# Exploring a minibinder for an archaeal methyltransferase

A lysine stands out at this site on the target, an archaeal putative ribosomal RNA large subunit methyltransferase H. The starting 80-residue minibinder meets it with salt bridges, packing and a backbone hydrogen bond. All structures and binding outcomes here are computational estimates, and none has been measured.

Target sequence: MAIVTCCSIYVMGRVVVHLHGRAKDASFRASISDYANRLSTSGVTLVEHRNQTEPDVYLKEIADKNPDHNVILLEENGEQLDSLQYAEKLKQWSLDRCDTHLVVGPPGGFGPSSDPHTSISLGMITLPHELAAVVLLEQLYRAWTINKGLPYHRR

Starting binder: QDFLEVEDEDVIFQIPRNPADPEKGIRPARMLDKKTGILYDLDIYIDDNGEIKARDIDDGTIYTFEELPKAVQEAIKLAQ

Modelled complex:
């Protein structure tokens, strides 16, 4: 039985990646699915919201449904992390009593709703939101391999 | 239901107080080896001989109870 994938009574920290809509680009959608599948036993899960949802409603619903959990936004001006720091964060989140929600912004960003939330950045460059989702999931997979001692991360 | 956490200088270990599969008695646990930084995902169970085992869900390695760190052994006994 795959305990990590099917157990809602599993209270050790999960990491939930939230996307505003399913990726429209077929190549990005395939990459998102591939990395999410590779992460399926790690406690990282993917939730794809409706793409018509307004940015402040999208974030508010995530926060309201998870009031005691960590909600962290992906934003350009967030805390920048290298791959080893992502591995440390993933380790910390996995050991937390509460789940961590990593929220990828909608195409136009979060707007004013973002102010109360902690944020992390994927770098000093602007990325389309679908590519940001791919990059985040790849960094989480890379972080997971580092934490397992697997030969994926080279530098 | 919550989980039991124990920590010493060598390890952090977390185990749920109730089995995820009550019929098989499997407890999905996490163990951080602080020296190496490796995070293990383990199924803690009782085998057909009544002995406690830990199976690494990623590579299938099975550890005996005695092979686990002492703090982990104590945590498993407390979660029983």

That lysine is target K148. The binder's strands also cover the hydrophobic target residues M12 and L95. Each step makes replacements in the working design, meaning the best binder so far.

## Step 1: A20V/P28Q

Binder loop residue A20 has no steady contact, while P28 rests on target Y10. Would you expect A20V/P28Q to help the binder engage?

Prediction: No, engagement seems about the same.

The pose shifts, Q28 grazes target M12, and V20 finds no lasting partner. Neither replacement is kept.

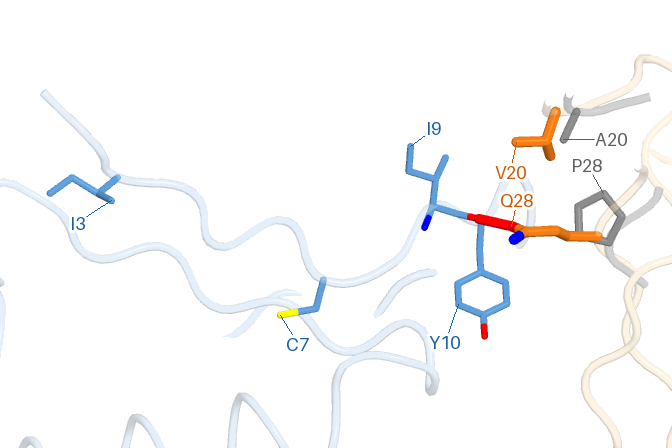
P28Q and A20V near target I3, C7, I9 and Y10, with old side chains gray, new ones orange and target residues blue. Dashes in these pictures mark polar contacts in a single prediction; the discussion ignores those that don't recur across predictions.

## Step 2: F3W/Q14W/L39F

Binder F3 touches target V11, M12 and R97, Q14 meets target M12 and L95, and L39 also packs against that leucine. What should enlarging all three do?

Prediction: Binding is expected to diminish greatly.

No reliable pose emerges. The larger rings may crowd the interface, though none can be blamed individually.

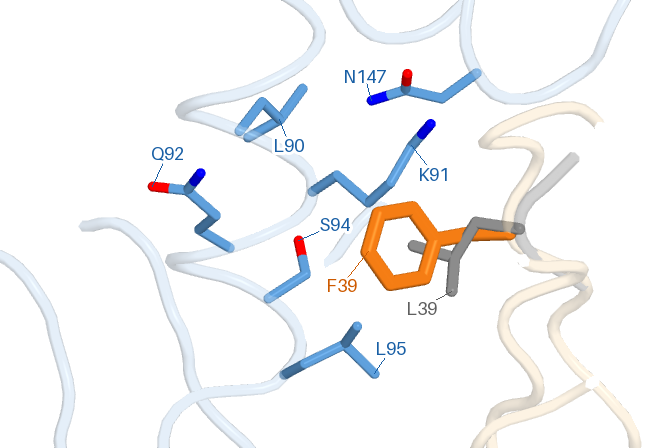
L39F, overlaid on the earlier pose, with target L90, K91, Q92, S94, L95 and N147.

## Step 3: P19V/R30M/D58I

Binder R30 hydrogen-bonds to the backbone of target G13, S42 and S94, D58 forms a salt bridge with target K148, and P19 has no steady partner. Does P19V/R30M/D58I improve affinity?

Prediction: No, modelled affinity is far poorer.

The binder cannot be placed with confidence. Methionine and isoleucine cannot reproduce those polar interactions, which may explain the loss.

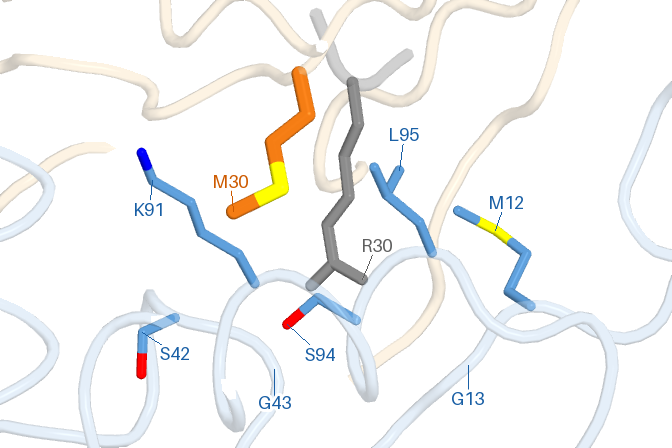
R30M among target M12, G13, S42, S94 and L95.

## Step 4: Y40F/D58K

Binder Y40 brushes target K148, whose charge D58 complements. Would Y40F/D58K help or hurt the interaction?

Prediction: It should hurt badly.

The pose becomes uncertain. Repulsion between the new lysine and target K148 is a likely cause, although the lost tyrosine hydroxyl could contribute.

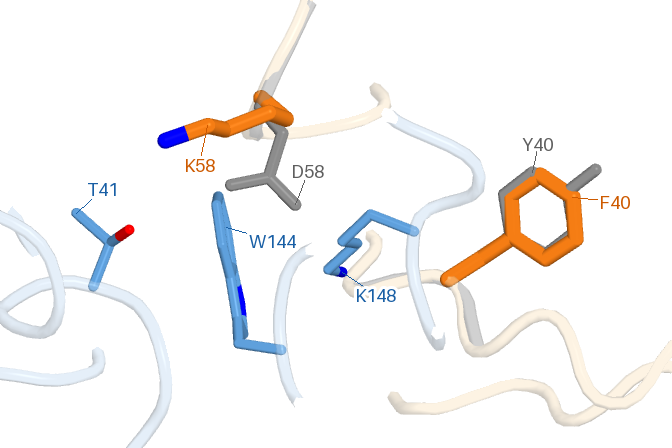
D58K and Y40F, overlaid on the earlier pose, with target T41, W144 and K148.

## Step 5: I12V/R30L/L39D

Binder I12 lacks a steady contact, R30 lies against target M12 and S94, and L39 covers target L95. Does I12V/R30L/L39D make the association less stable?

Prediction: Yes, it is computed to be much less stable.

There is no dependable pose to inspect. Burying aspartate against leucine is probably costly, and L30 cannot make arginine's side-chain hydrogen bonds.

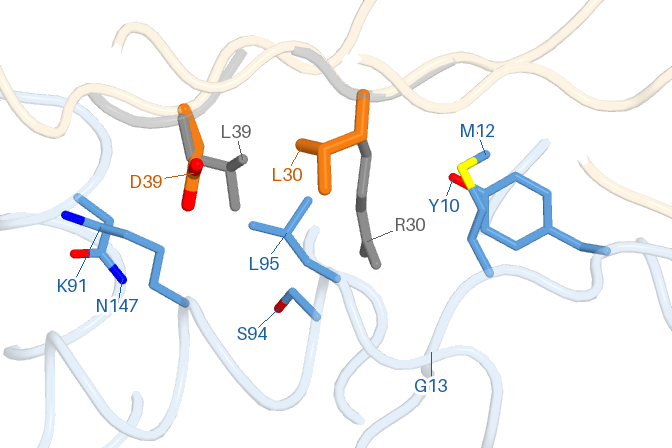
R30L and L39D, overlaid on the earlier pose, near target M12, S94, L95 and N147.

## Step 6: L32F/G37M

Binder L32 sits against target K91 and L95, and the backbone of G37 hydrogen-bonds to that lysine. Does L32F/G37M retain less affinity than the working design?

Prediction: Yes, it is expected to retain far less.

No convincing arrangement appears. Phenylalanine may be too bulky, or methionine may disfavor a backbone shape that glycine allows.

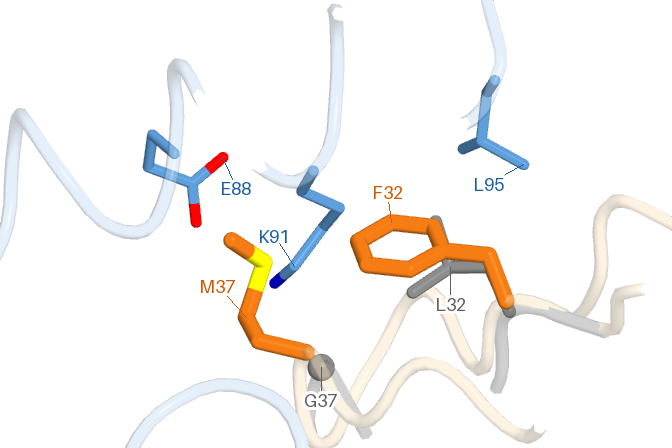
G37M and L32F, overlaid on the earlier pose, with target E88, K91 and L95.

## Step 7: Q1N/P28E/L39A

Binder Q1 grazes target I9, and P28 touches target Y10. Binder L39 covers target L95 while its backbone bonds to target N147 and K148. Would you expect Q1N/P28E/L39A to aid engagement?

Prediction: No, it should hinder engagement severely.

The binder adopts a different pose. N1 and E28 make no steady contacts, and A39 keeps only the bond to target K148. Alanine is probably too short to replace leucine's packing.

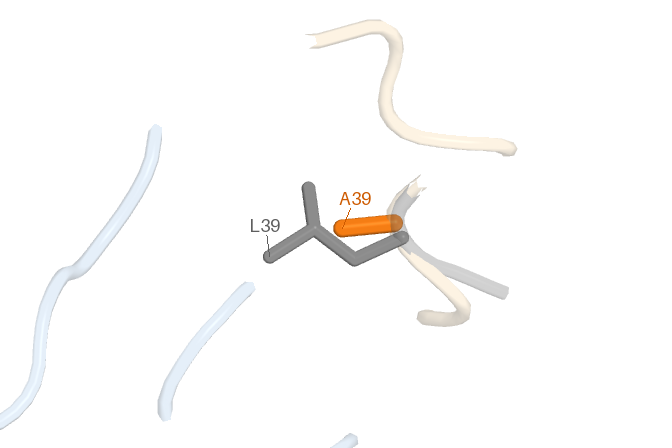
L39A, with the old binder overlaid on the new pose and no target residue close enough to draw.

## Step 8: D2N/R30I/D43S

Of these binder residues, only R30 steadily touches the target, at M12, G13, S42 and S94. In short, what is the expected effect of D2N/R30I/D43S?

Prediction: Binding should weaken sharply.

The pose is unresolved. Every hydrophobic replacement of R30 so far accompanies a large loss, suggesting a preference for a polar tip, though none is tested alone.

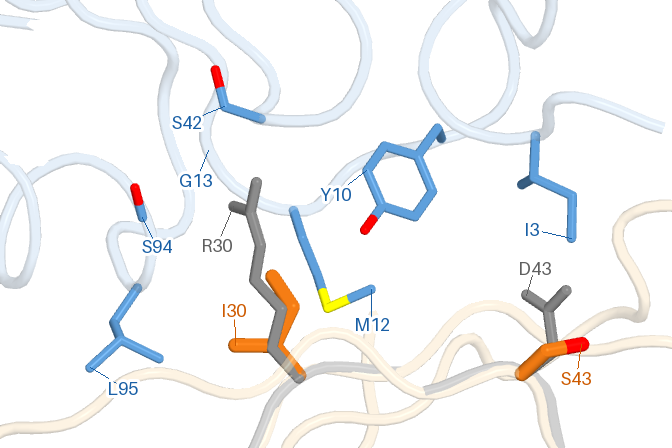
R30I and D43S, overlaid on the earlier pose, near target M12, G13, S42 and S94.

## Step 9: D2E/A29T

Binder D2 has no lasting contact, and A29, on the third strand, only skims target M12. Does D2E/A29T offer better affinity than the working design?

Prediction: No, computed affinity is much poorer.

No trustworthy pose remains, and the contacts do not explain so large a loss. The starting binder is still the working design.

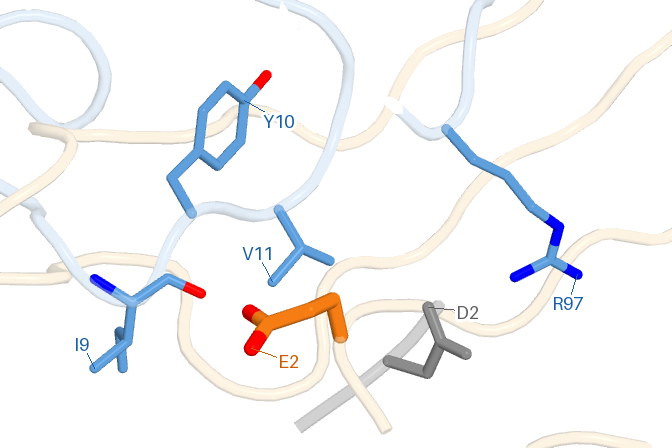
D2E, overlaid on the earlier pose, with target I9, Y10, V11 and R97.

## Step 10: Q14N/R30K

Binder Q14 and R30 both touch target M12 and bond to the target backbone, the former at L95 and the latter at G13, S42 and S94. Would shortening both help or hurt?

Prediction: It should help, and this becomes the working design.

The pose shifts and those hydrogen bonds disappear. N14 rests on target M12 and K30 on target S94. Binder F3 gains packing with target I9 and Y10, and A20 also reaches that tyrosine. Shorter side chains of similar chemistry may let the binder settle against this target loop.

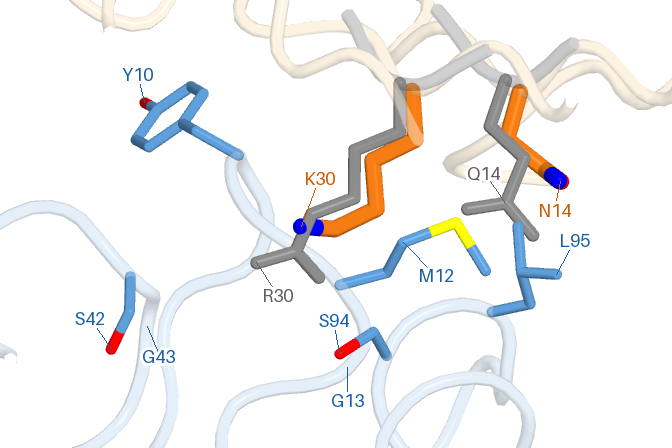
R30K and Q14N with target Y10, M12, G13, S42, S94 and L95.

## Step 11: F3Q/I38K

Binder F3 now spans target I9 through M12, while I38 leans on target K148. Does F3Q/I38K destabilize the association?

Prediction: Yes, modelled stability falls steeply.

The binder has no clear placement. Glutamine probably suits the largely hydrophobic loop poorly, and K38 may repel target K148.

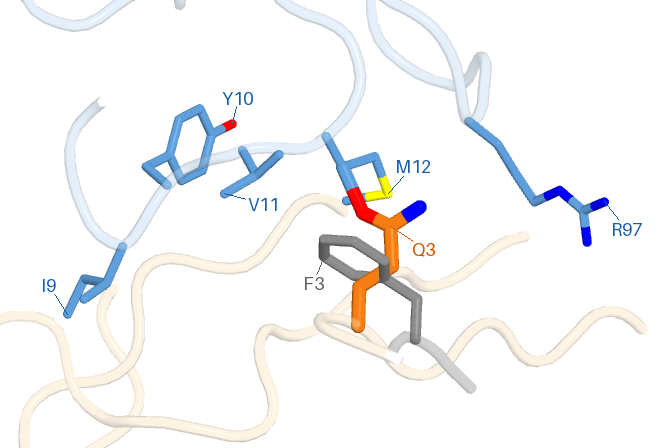
F3Q beside target I9, Y10, V11, M12 and R97.

## Step 12: P16A/P28Q/I38L

Binder P16 contacts target Y10, P28 brushes target Y10 and V11, and I38 meets target K148. Does P16A/P28Q/I38L hold less affinity than the working design?

Prediction: No, it is expected to hold more, and all three replacements carry forward.

A16 packs against target M12, Q28 against target V11, and L38 against target K148. Binder I12 reaches target L95, whose backbone gains a hydrogen bond from N14. Meanwhile F3 leaves target I9 and Y10, and A20 also leaves that tyrosine. Removing prolines may relax the strands, although P28Q brings no gain alongside A20V in step 1.

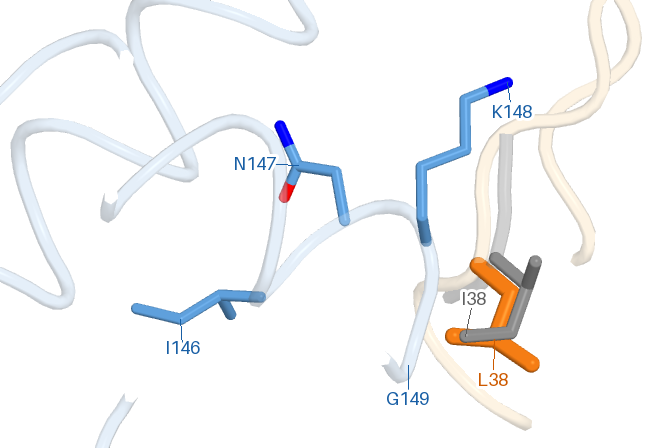
I38L beside target I146, N147, K148 and G149.

## Step 13: E5D/A16N/L32G

Binder E5 skims target L95, A16 touches target M12, and L32 covers target K91 and L95. Would you expect E5D/A16N/L32G to improve engagement?

Prediction: No, engagement should suffer greatly.

No pose is convincing. Glycine likely leaves a gap and loosens the strand, while asparagine may fit poorly against methionine.

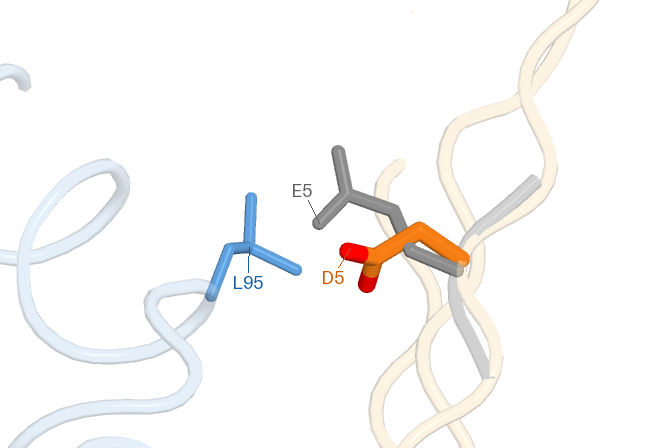
E5D, overlaid on the earlier pose, with target L95.

## Step 14: N14L/P19F/Q28F

Binder N14 touches target M12 and bonds to the backbone of target L95. P19 rests on target I9, and Q28 on target V11. How should these bulkier hydrophobic replacements affect binding?

Prediction: Binding is expected to diminish.

In a shifted pose, L14 and K30 pack against target L95, but neither new phenylalanine finds a steady partner. The added packing apparently cannot repay the lost hydrogen bond and loop contacts.

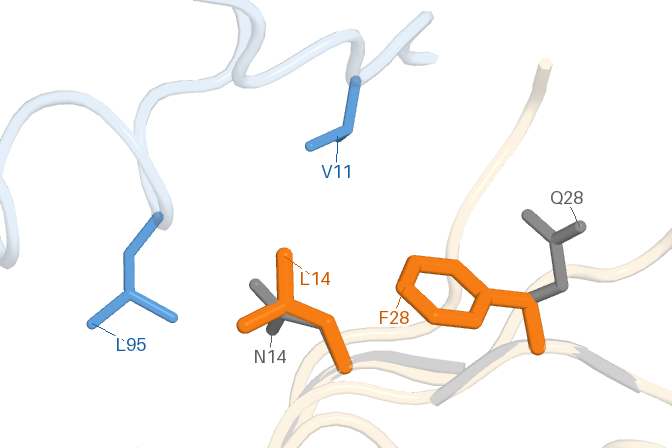
N14L and Q28F with target V11 and L95, the old binder overlaid on the new pose.

## Step 15: A20V/D43L

Neither A20 nor D43 of the working design consistently touches the target. Does A20V/D43L give better affinity?

Prediction: No, modelled affinity is poorer.

The pose shifts, V20 just reaches target I9 and V11, and L43 remains without a partner. These contacts offer no clear explanation.

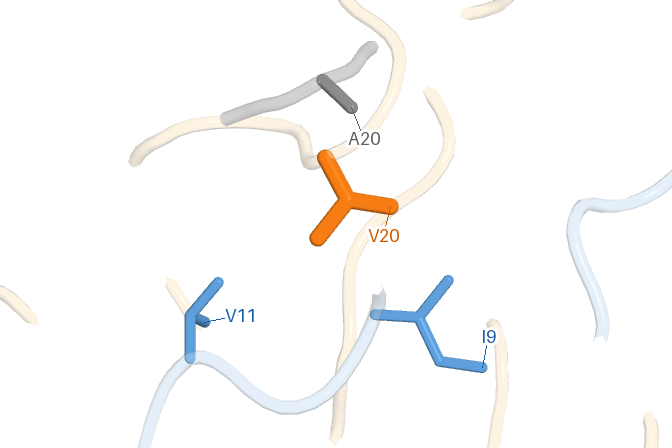
A20V near target I9 and V11.

## Step 16: R17L/A20V

Binder R17 and A20 both lie in a loop, without steady target contacts. Would R17L/A20V help or hurt?

Prediction: It should hurt, so the working design stands.

Neither new side chain engages, although binder K30 gains packing with target L95. An indirect effect on the loop is possible, but the cause is unclear.

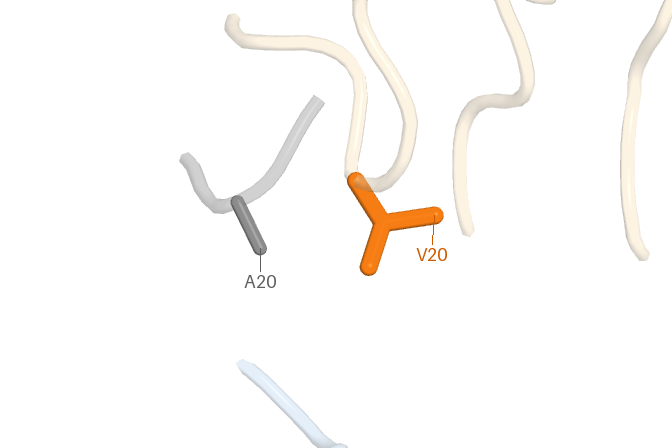
A20V, with the old binder overlaid on the new pose and no target residue near enough to show.

## The resulting design

The best design overall comes from step 12 and carries Q14N/P16A/P28Q/R30K/I38L. It is predicted to bind far better than the start, with a confidently modelled interface.

Final binder: QDFLEVEDEDVIFNIARNPADPEKGIRQAKMLDKKTGLLYDLDIYIDDNGEIKARDIDDGTIYTFEELPKAVQEAIKLAQ

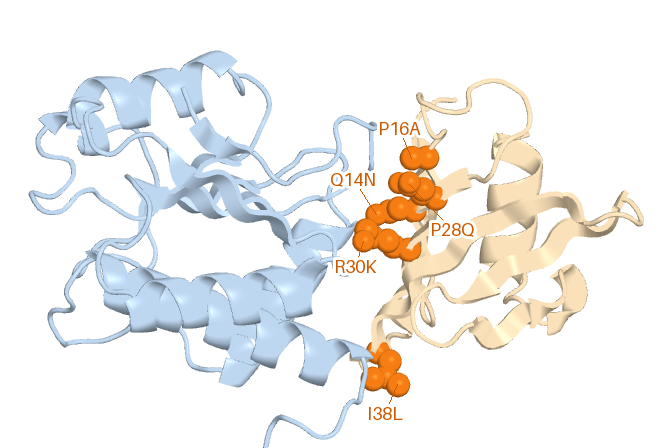
The whole final complex, with the target pale blue, the binder pale orange and side chains that differ from the start as orange spheres.

## What this target wants from a binder

Because replacements always come in groups, preferences at single positions are inferences. Around target L95, the predictions favor medium aliphatic side chains: binder I12, L32 and L39. The binder backbone adds hydrogen bonds, from G37 to target K91 and from L39 to target N147 and K148. Around target K148, they favor the acidic binder residues D41 and D58, with L38 supplying packing.

Along the target loop from I9 to M12, they favor an aromatic F3, compact A16 and P19, and polar N14 and Q28 on the binder. Binder position 30 fares best with a positive residue, particularly lysine paired with N14.

The predictions discourage enlarging or shrinking binder L32 and L39, putting positive charge beside target K148, making binder position 30 hydrophobic, and adding hydrophobic bulk at the edge of the interface.